Engineer: An arginine sits beside two isoleucines on the strands of our target, a PTS EIIA type-1 domain-containing protein from Lactobacillaceae.

The target sequence is: MTVIKKRVQIELPANSIYHVITNDRQMKIIIKCDDSSIYAPVAGRVIGYSKQNRTIDIITENSEVSLRMQLPAGVTEQITFYINLGERVTRGLKLADLKALSGDLSITTVNLDEHYHYEICKR

The starting nanobody is: QLQLVESGGGLVQAGGSLRLSCTASGSIKFMGWFRQGPGKEREFVAVILWRSGSTYYVDSVKGRFTISRDNAKNTLYLQMNSLKSEDTAVYYCAADSVRDRDDFYWGKGTRVTVSS

Co-folded model of the target and the binder:
Amino acid sequence: MTVIKKRVQIELPANSIYHVITNDRQMKIIIKCDDSSIYAPVAGRVIGYSKQNRTIDIITENSEVSLRMQLPAGVTEQITFYINLGERVTRGLKLADLKALSGDLSITTVNLDEHYHYEICKR
Amino acid sequence: QLQLVESGGGLVQAGGSLRLSCTASGSIKFMGWFRQGPGKEREFVAVILWRSGSTYYVDSVKGRFTISRDNAKNTLYLQMNSLKSEDTAVYYCAADSVRDRDDFYWGKGTRVTVSS
Repeated sequence: MTVIKKRVQIELPANSIYHVITNDRQMKIIIKCDDSSIYAPVAGRVIGYSKQNRTIDIITENSEVSLRMQLPAGVTEQITFYINLGERVTRGLKLADLKALSGDLSITTVNLDEHYHYEICKR
Repeated sequence: QLQLVESGGGLVQAGGSLRLSCTASGSIKFMGWFRQGPGKEREFVAVILWRSGSTYYVDSVKGRFTISRDNAKNTLYLQMNSLKSEDTAVYYCAADSVRDRDDFYWGKGTRVTVSS
């Protein structure tokens, strides 16, 4: 029986520094970047976003992984979203602008029992 | 073309329960419940990934709402317990179809009113 791993490509900004934390079957990527714009790390469909919670939720193109982007702290009133619920996004599409300076952005994958291969790249 | 038919909405007193259902007519990547309260934007409530069964909830409903599915009937459910007045909204079933990758489908909605 052949098991085919599905790939999830995660694209981070070219000028970012990141590290990965794995905890209880979740992968969390902590991203330090001074860019005030937020771009889609994956191709997929937007299922949620919130100024109050500073979050964007995307289900990947193959509908196999859900990602939560946690935007930097202290920017609640200064977020402009350019996305709608149910919108399909491509990697690198601008999702939001922040007026406050950079803090950490984090991306958390939902814990999965299935075998996925995550590829992190910079553009 | 994917069709979504919701049912189960109604009027209920705070602390009460309702169960919503939604039947889909086609192949599904994921389904979920969204809601729009008076004068508010439509917001995500809960999503289930169809293949894996993984579930996700907005924080305000965790512990009170349960999303589930019946794969054989192509039917999505939302069990809503301990209802609060802020849960008053039109609840929409939504789906991403396997066949129509460019379209995100919405049902017509079912109204839930929670009276104090």

How do they meet?

Analyst: Binder Asp96, Arg101 and Phe104 surround that arginine, target Arg45, while binder Phe30, Phe34, Phe44 and Leu49 cover the patch around target Ile47 and Ile59. Numbering is sequential along each chain, with no antibody scheme. Nothing here is measured; all structures and outcomes are computed.

Engineer: Does the first round, binder mutations Lys29Gln and Phe104Thr, make a better or a worse binder?

Analyst: A worse one, by prediction. Lys29 originally rests against target Ser63, and Phe104 against target Arg45 and Gly86. The variant has no reliable pose, so its contacts are unknown. Threonine may be too small to replace the ring, but either mutation could be responsible.

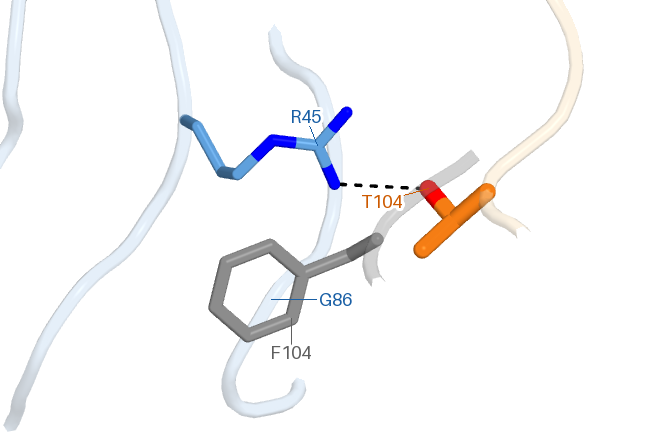
Phe104Thr is shown by target Arg45 and Gly86, with the old side chain gray, the new one orange and target residues blue. Here and below, any dashes link polar atoms that lie close in one sampled model; the text goes by what most predictions agree on, which may be fewer bonds.

Engineer: True or false: Phe30Tyr with Arg51Ser binds less tightly than the starting design.

Analyst: True, it is predicted to bind less tightly. Tyr30 keeps target Ile59 but trades Ile47 for Ser63, perhaps because its hydroxyl suits a hydrophobic patch poorly. Ser51 gives up a salt bridge to target Glu64, while also removing a positive charge near target Lys6.

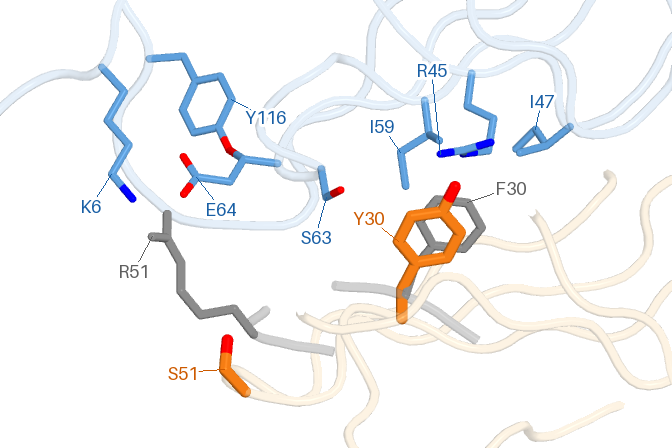
Phe30Tyr and Arg51Ser are shown with target Lys6, Ile47, Ile59, Ser63 and Glu64.

Engineer: Does Leu49Ile with Phe104Leu raise, lower or preserve binding?

Analyst: It lowers predicted binding. Leu49 lies against target Ile59 and Glu64 beforehand, and the variant cannot be placed with confidence. Both mutations stay hydrophobic, which suggests that shape matters at one position or both.

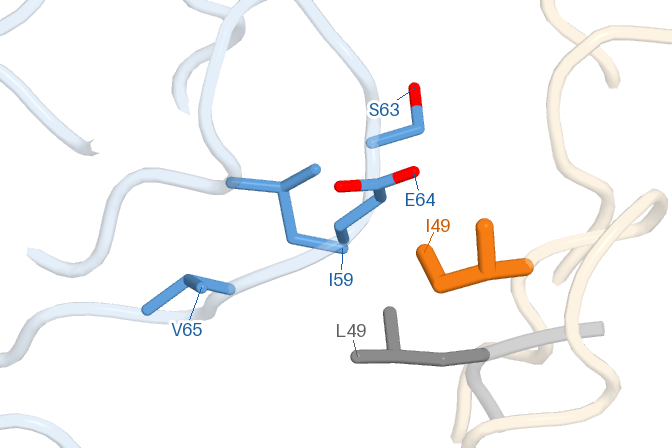
Leu49Ile is shown with target Ile59, Ser63, Glu64 and Val65.

Engineer: Is binding better after Phe30Val and Arg101Gln?

Analyst: No, it is modelled as far worse, with no dependable pose. Valine may be too short to span target Ile47 and Ile59 as Phe30 does. Arg101 makes a backbone hydrogen bond to target Arg45, which glutamine could in principle keep, but the effects cannot be separated.

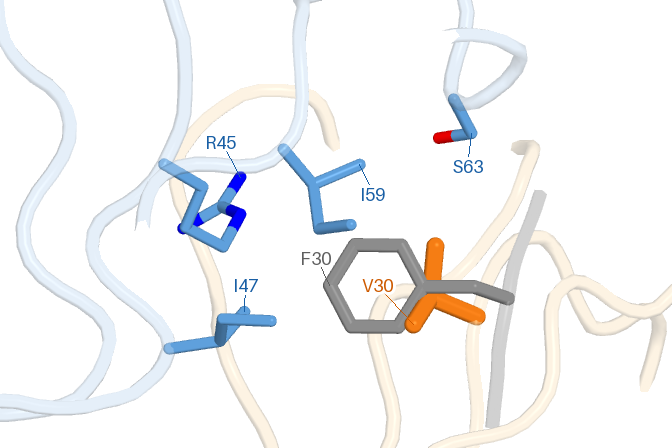
Phe30Val is shown with target Arg45, Ile47, Ile59 and Ser63.

Engineer: What is the outcome of Asp103Glu with Phe104Gln?

Analyst: A large predicted reduction. Asp103 only grazes target Arg45, whereas Phe104 lies against it. The new pose is uncertain, but a flexible amide plausibly covers an arginine and a glycine less well than a flat ring does.

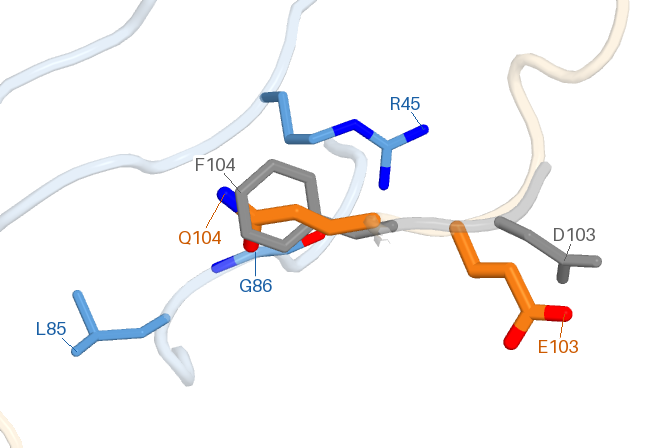
Phe104Gln and Asp103Glu are laid onto the earlier design's pose, beside target Arg45, Leu85 and Gly86.

Engineer: Do Asp103His and Phe104Leu make a better or a worse binder?

Analyst: A far worse one in the prediction, with no trustworthy pose. Leucine lacks the aromatic face offered to target Arg45, and histidine removes a negative charge near it. Either loss could matter.

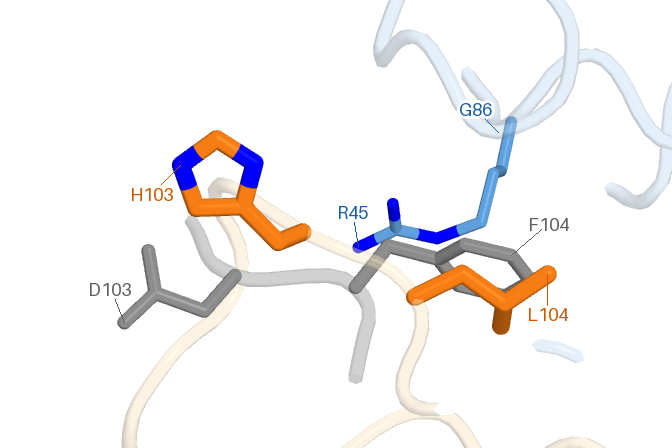
Phe104Leu and Asp103His are shown with target Arg45 and Gly86.

Engineer: True or false: Tyr56Ser with Phe104Tyr weakens binding.

Analyst: True, predicted binding is far weaker, and the new contacts are unresolved. Serine removes the ring that meets target Ser66 and Val110. Tyr104 keeps a ring but adds a hydroxyl, and this pairing cannot tell us whether that alone is tolerated.

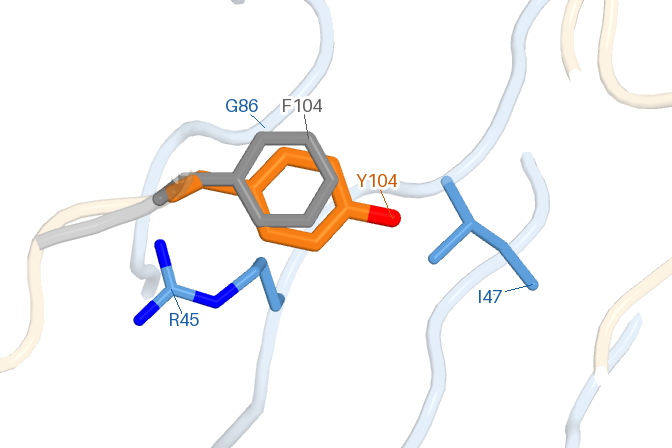
Phe104Tyr is shown with target Arg45, Ile47 and Gly86.

Engineer: Indicate whether Lys29Leu with Phe30Leu raises, lowers or preserves binding.

Analyst: It roughly preserves computed binding. Position 29 lets go of target Ser63, and Leu30 holds Ile59 but loses Ile47. Those two contacts appear dispensable in this combination.

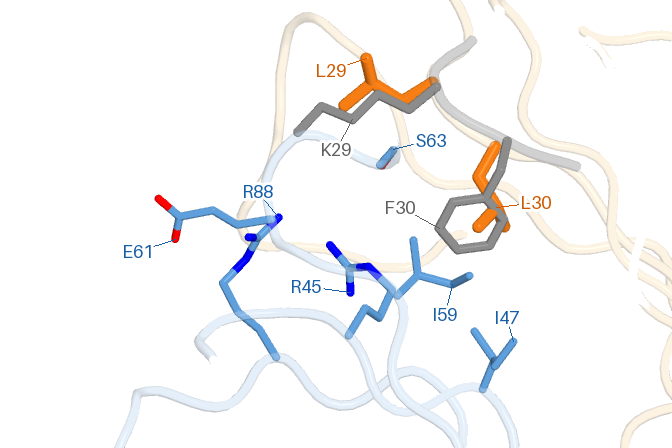
Phe30Leu and Lys29Leu are shown with target Ile47, Ile59 and Ser63.

Engineer: Is binding better after Asp96Glu and Asp103Pro?

Analyst: Not better; the prediction is about unchanged. The longer Glu96 keeps the salt bridge to target Arg45 and adds one to Arg88, while Pro103 skims Arg45 as aspartate does. Binder Arg101 loses its backbone hydrogen bond to Arg45, possibly offsetting the gain.

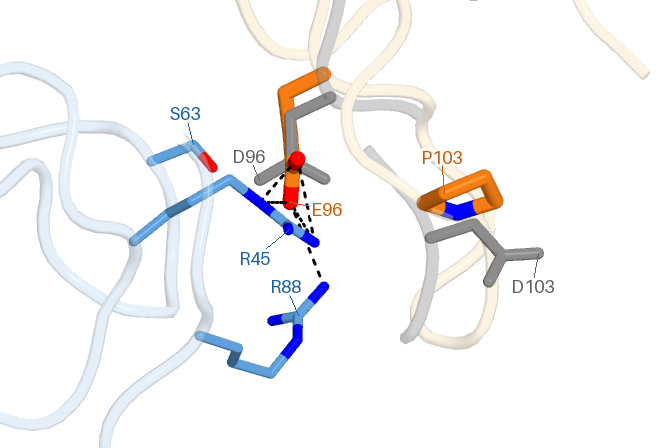
Asp96Glu and Asp103Pro are shown with target Arg45, Ser63 and Arg88.

Engineer: What comes of Phe30Trp with Arg51Ser?

Analyst: A reduction in expected binding. Trp30 leaves both target isoleucines and merely brushes Arg45 and Ser63, suggesting it is too bulky to sit where phenylalanine does. Ser51 again forfeits the bridge to target Glu64.

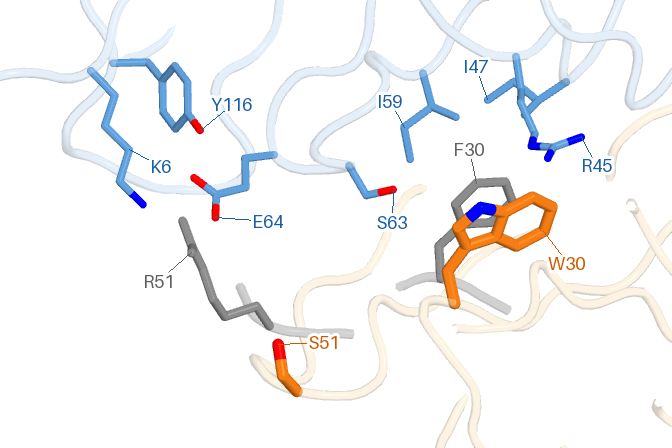
Phe30Trp and Arg51Ser are shown with target Arg45, Ile47, Ile59, Ser63 and Glu64.

Engineer: Is the binder better or worse with Asp96Glu and Asp103Ser?

Analyst: Worse, as modelled. Glu96 still pairs with target Arg45, but Ser103 has no stable contact, and binder Phe30 comes away from target Ile47 and Ile59. Position 103 may influence loop shape, though the contacts do not establish that. The starting sequence remains the best design so far.

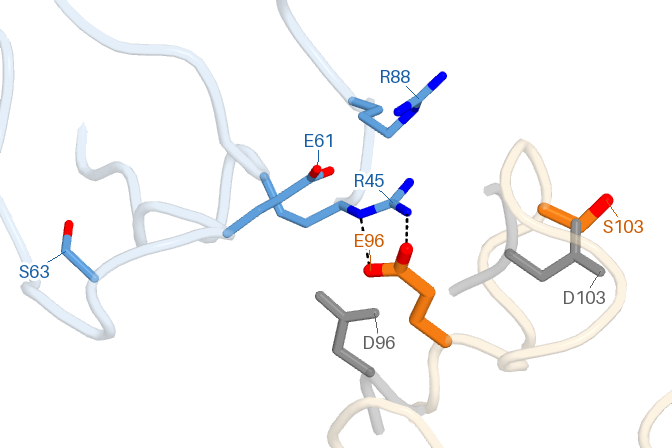
Asp96Glu and Asp103Ser are shown with target Arg45, Glu61, Ser63 and Arg88.

Engineer: True or false: Leu49Phe with Arg51Ser binds less tightly.

Analyst: False; it is predicted to bind far more tightly, and becomes the best design so far. Phe49 meets target Ile59 and Glu64 as leucine does, perhaps filling the space more fully. Ser51 sheds both the Glu64 bridge and the like charge near target Lys6. Elsewhere, binder Lys29 gains a hydrogen bond to the backbone of target Thr60, and binder Tyr56 reaches target Ile47. Both mutations carry forward.

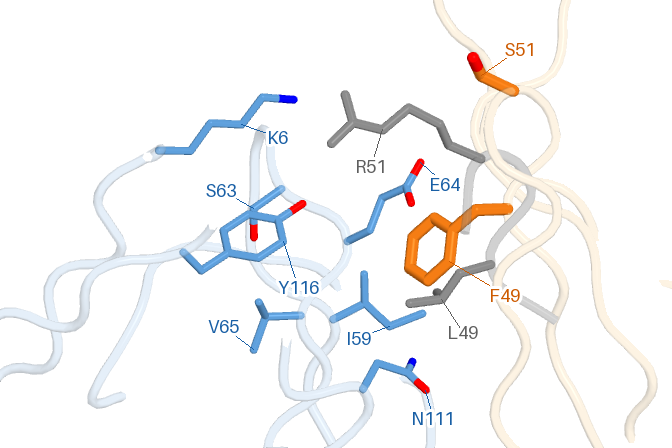
Leu49Phe and Arg51Ser are shown with target Lys6, Ile59 and Glu64.

Engineer: On that design, does Ser51Arg with Asp103Pro raise, lower or preserve binding?

Analyst: It preserves predicted binding, and neither mutation is kept. The restored arginine only brushes target Glu64, position 103 still skims Arg45, and binder Asp100 gains a backbone hydrogen bond to target Arg88. This points to Phe49 as the main source of the previous gain, although the proline prevents a clean comparison.

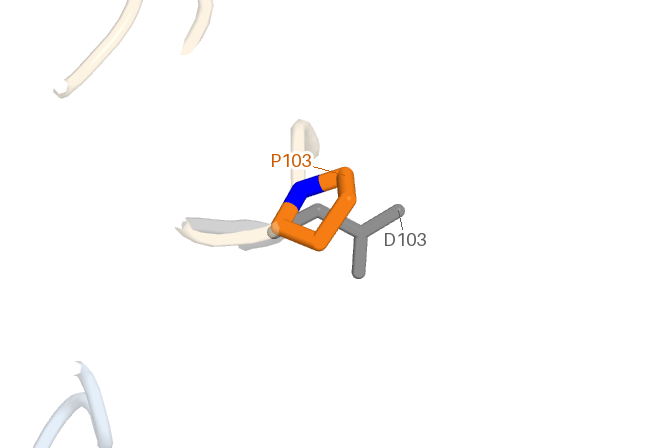
Asp103Pro is shown with no target residue near enough to draw.

Engineer: Is binding better after Thr55Leu and Phe104Gln?

Analyst: No, it is computed to be far worse, without a credible pose. Thr55 has only a glancing contact with target Asn111, so losing the ring against Arg45 and Gly86 seems the likelier cause, though it is not isolated.

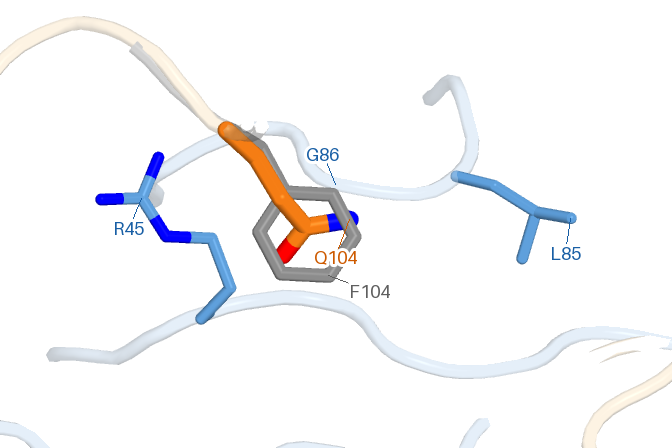
Phe104Gln is laid onto the earlier design's pose, beside target Arg45, Leu85 and Gly86.

Engineer: What is the outcome of Phe30Leu with Phe49Thr?

Analyst: A large reduction in modelled binding. Phe30 here touches target Arg45, Ile47 and Ile59, while leucine keeps only Ile59. Thr49 exchanges Ile59 and Glu64 for Ser63, and binder Lys29 loses its bond to Thr60. Since Leu30 is tolerated in an earlier pairing, the small, polar threonine is the stronger suspect.

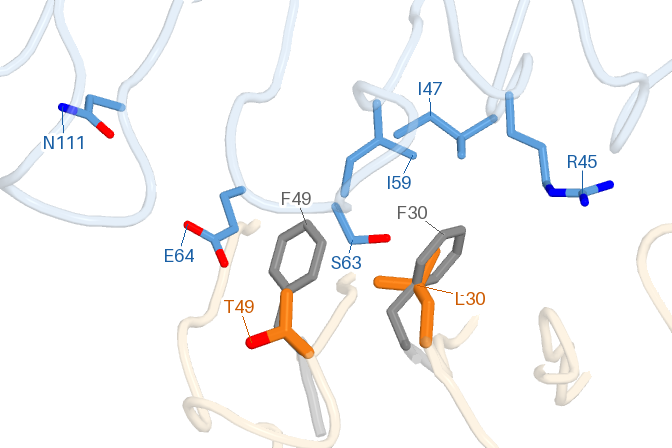
Phe49Thr and Phe30Leu are shown with target Arg45, Ile47, Ile59, Ser63 and Glu64.

Engineer: Do Ser54Lys and Asp102Leu make a better or a worse binder?

Analyst: Neither; predicted binding stays comparable, so they are not kept. Ser54 hardly reaches target Glu64, whereas lysine hydrogen-bonds to its backbone and forms a salt bridge with Asp113. Leu102 still grazes target Arg45 but no longer Arg88. The new polar contacts may only repay the cost of displacing water, or the mutations may cancel.

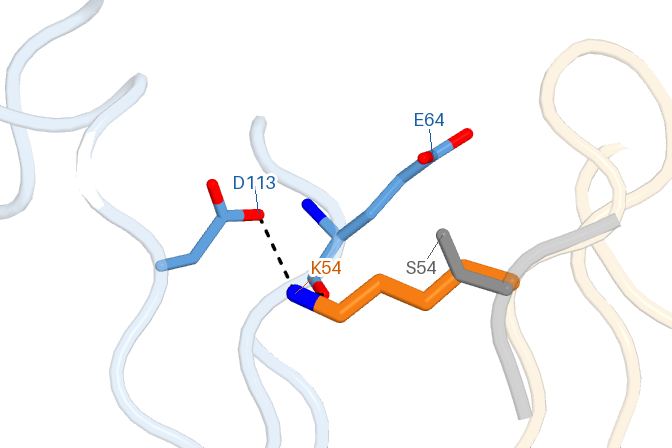
Ser54Lys is shown with target Glu64 and Asp113.

Engineer: True or false: Lys29Arg with Asp96Glu binds less tightly than the best design so far.

Analyst: False; it is expected to bind more tightly, and both mutations are kept. Where lysine bonds to the backbone of target Thr60, Arg29 also reaches those of Glu61 and Ser63, probably because its broad guanidinium group donates hydrogen bonds in several directions. Glu96 keeps the Arg45 salt bridge and adds packing there. Binder Arg101 gains a bond to the Glu61 backbone, while Phe30 loses touch with Arg45. Neither mutation can take sole credit for this round.

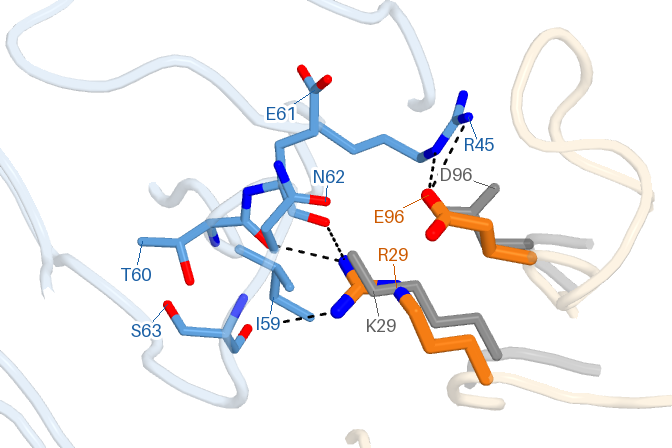
Lys29Arg and Asp96Glu are shown with target Arg45, Thr60, Glu61 and Ser63.

Engineer: Which design is best overall?

Analyst: The one carrying Lys29Arg, Leu49Phe, Arg51Ser and Asp96Glu. It is predicted to bind far better than the start, with moderate confidence in its interface.

Its sequence is: QLQLVESGGGLVQAGGSLRLSCTASGSIRFMGWFRQGPGKEREFVAVIFWSSGSTYYVDSVKGRFTISRDNAKNTLYLQMNSLKSEDTAVYYCAAESVRDRDDFYWGKGTRVTVSS

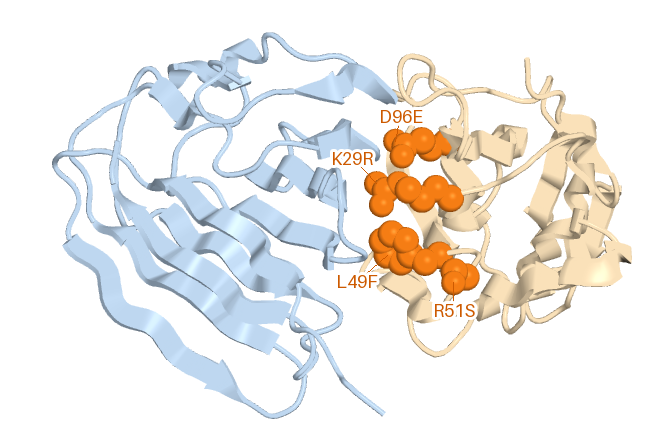
The whole final complex shows the target in pale blue, the binder in pale orange and the side chains that differ from the start as orange spheres.

Engineer: What does this target want from a binder?

Analyst: The predictions favor aromatic cover over target Ile47 and Ile59, from binder Phe30 and Phe49 alongside Phe34, Phe44 and Tyr56. Around target Arg45, they favor Phe104 and an acidic side chain at binder position 96. Arg29, together with Glu96, suits the backbone of the target's Thr60 to Ser63 stretch. Binder Arg42 and Trp106 against target Leu85, and a salt bridge from binder Asp59 to target Arg68, also appear but go untested.

They disfavor replacing Phe104: every variant doing so fares worse, though always with a second mutation. The same caveat applies to avoiding valine, tyrosine or tryptophan at binder position 30, beta-branched residues at 49 and serine at 56. Extra salt bridges do not reliably help, so the predictions favor securing the aromatic packing first, then adding hydrogen bonds to the neighboring target backbone.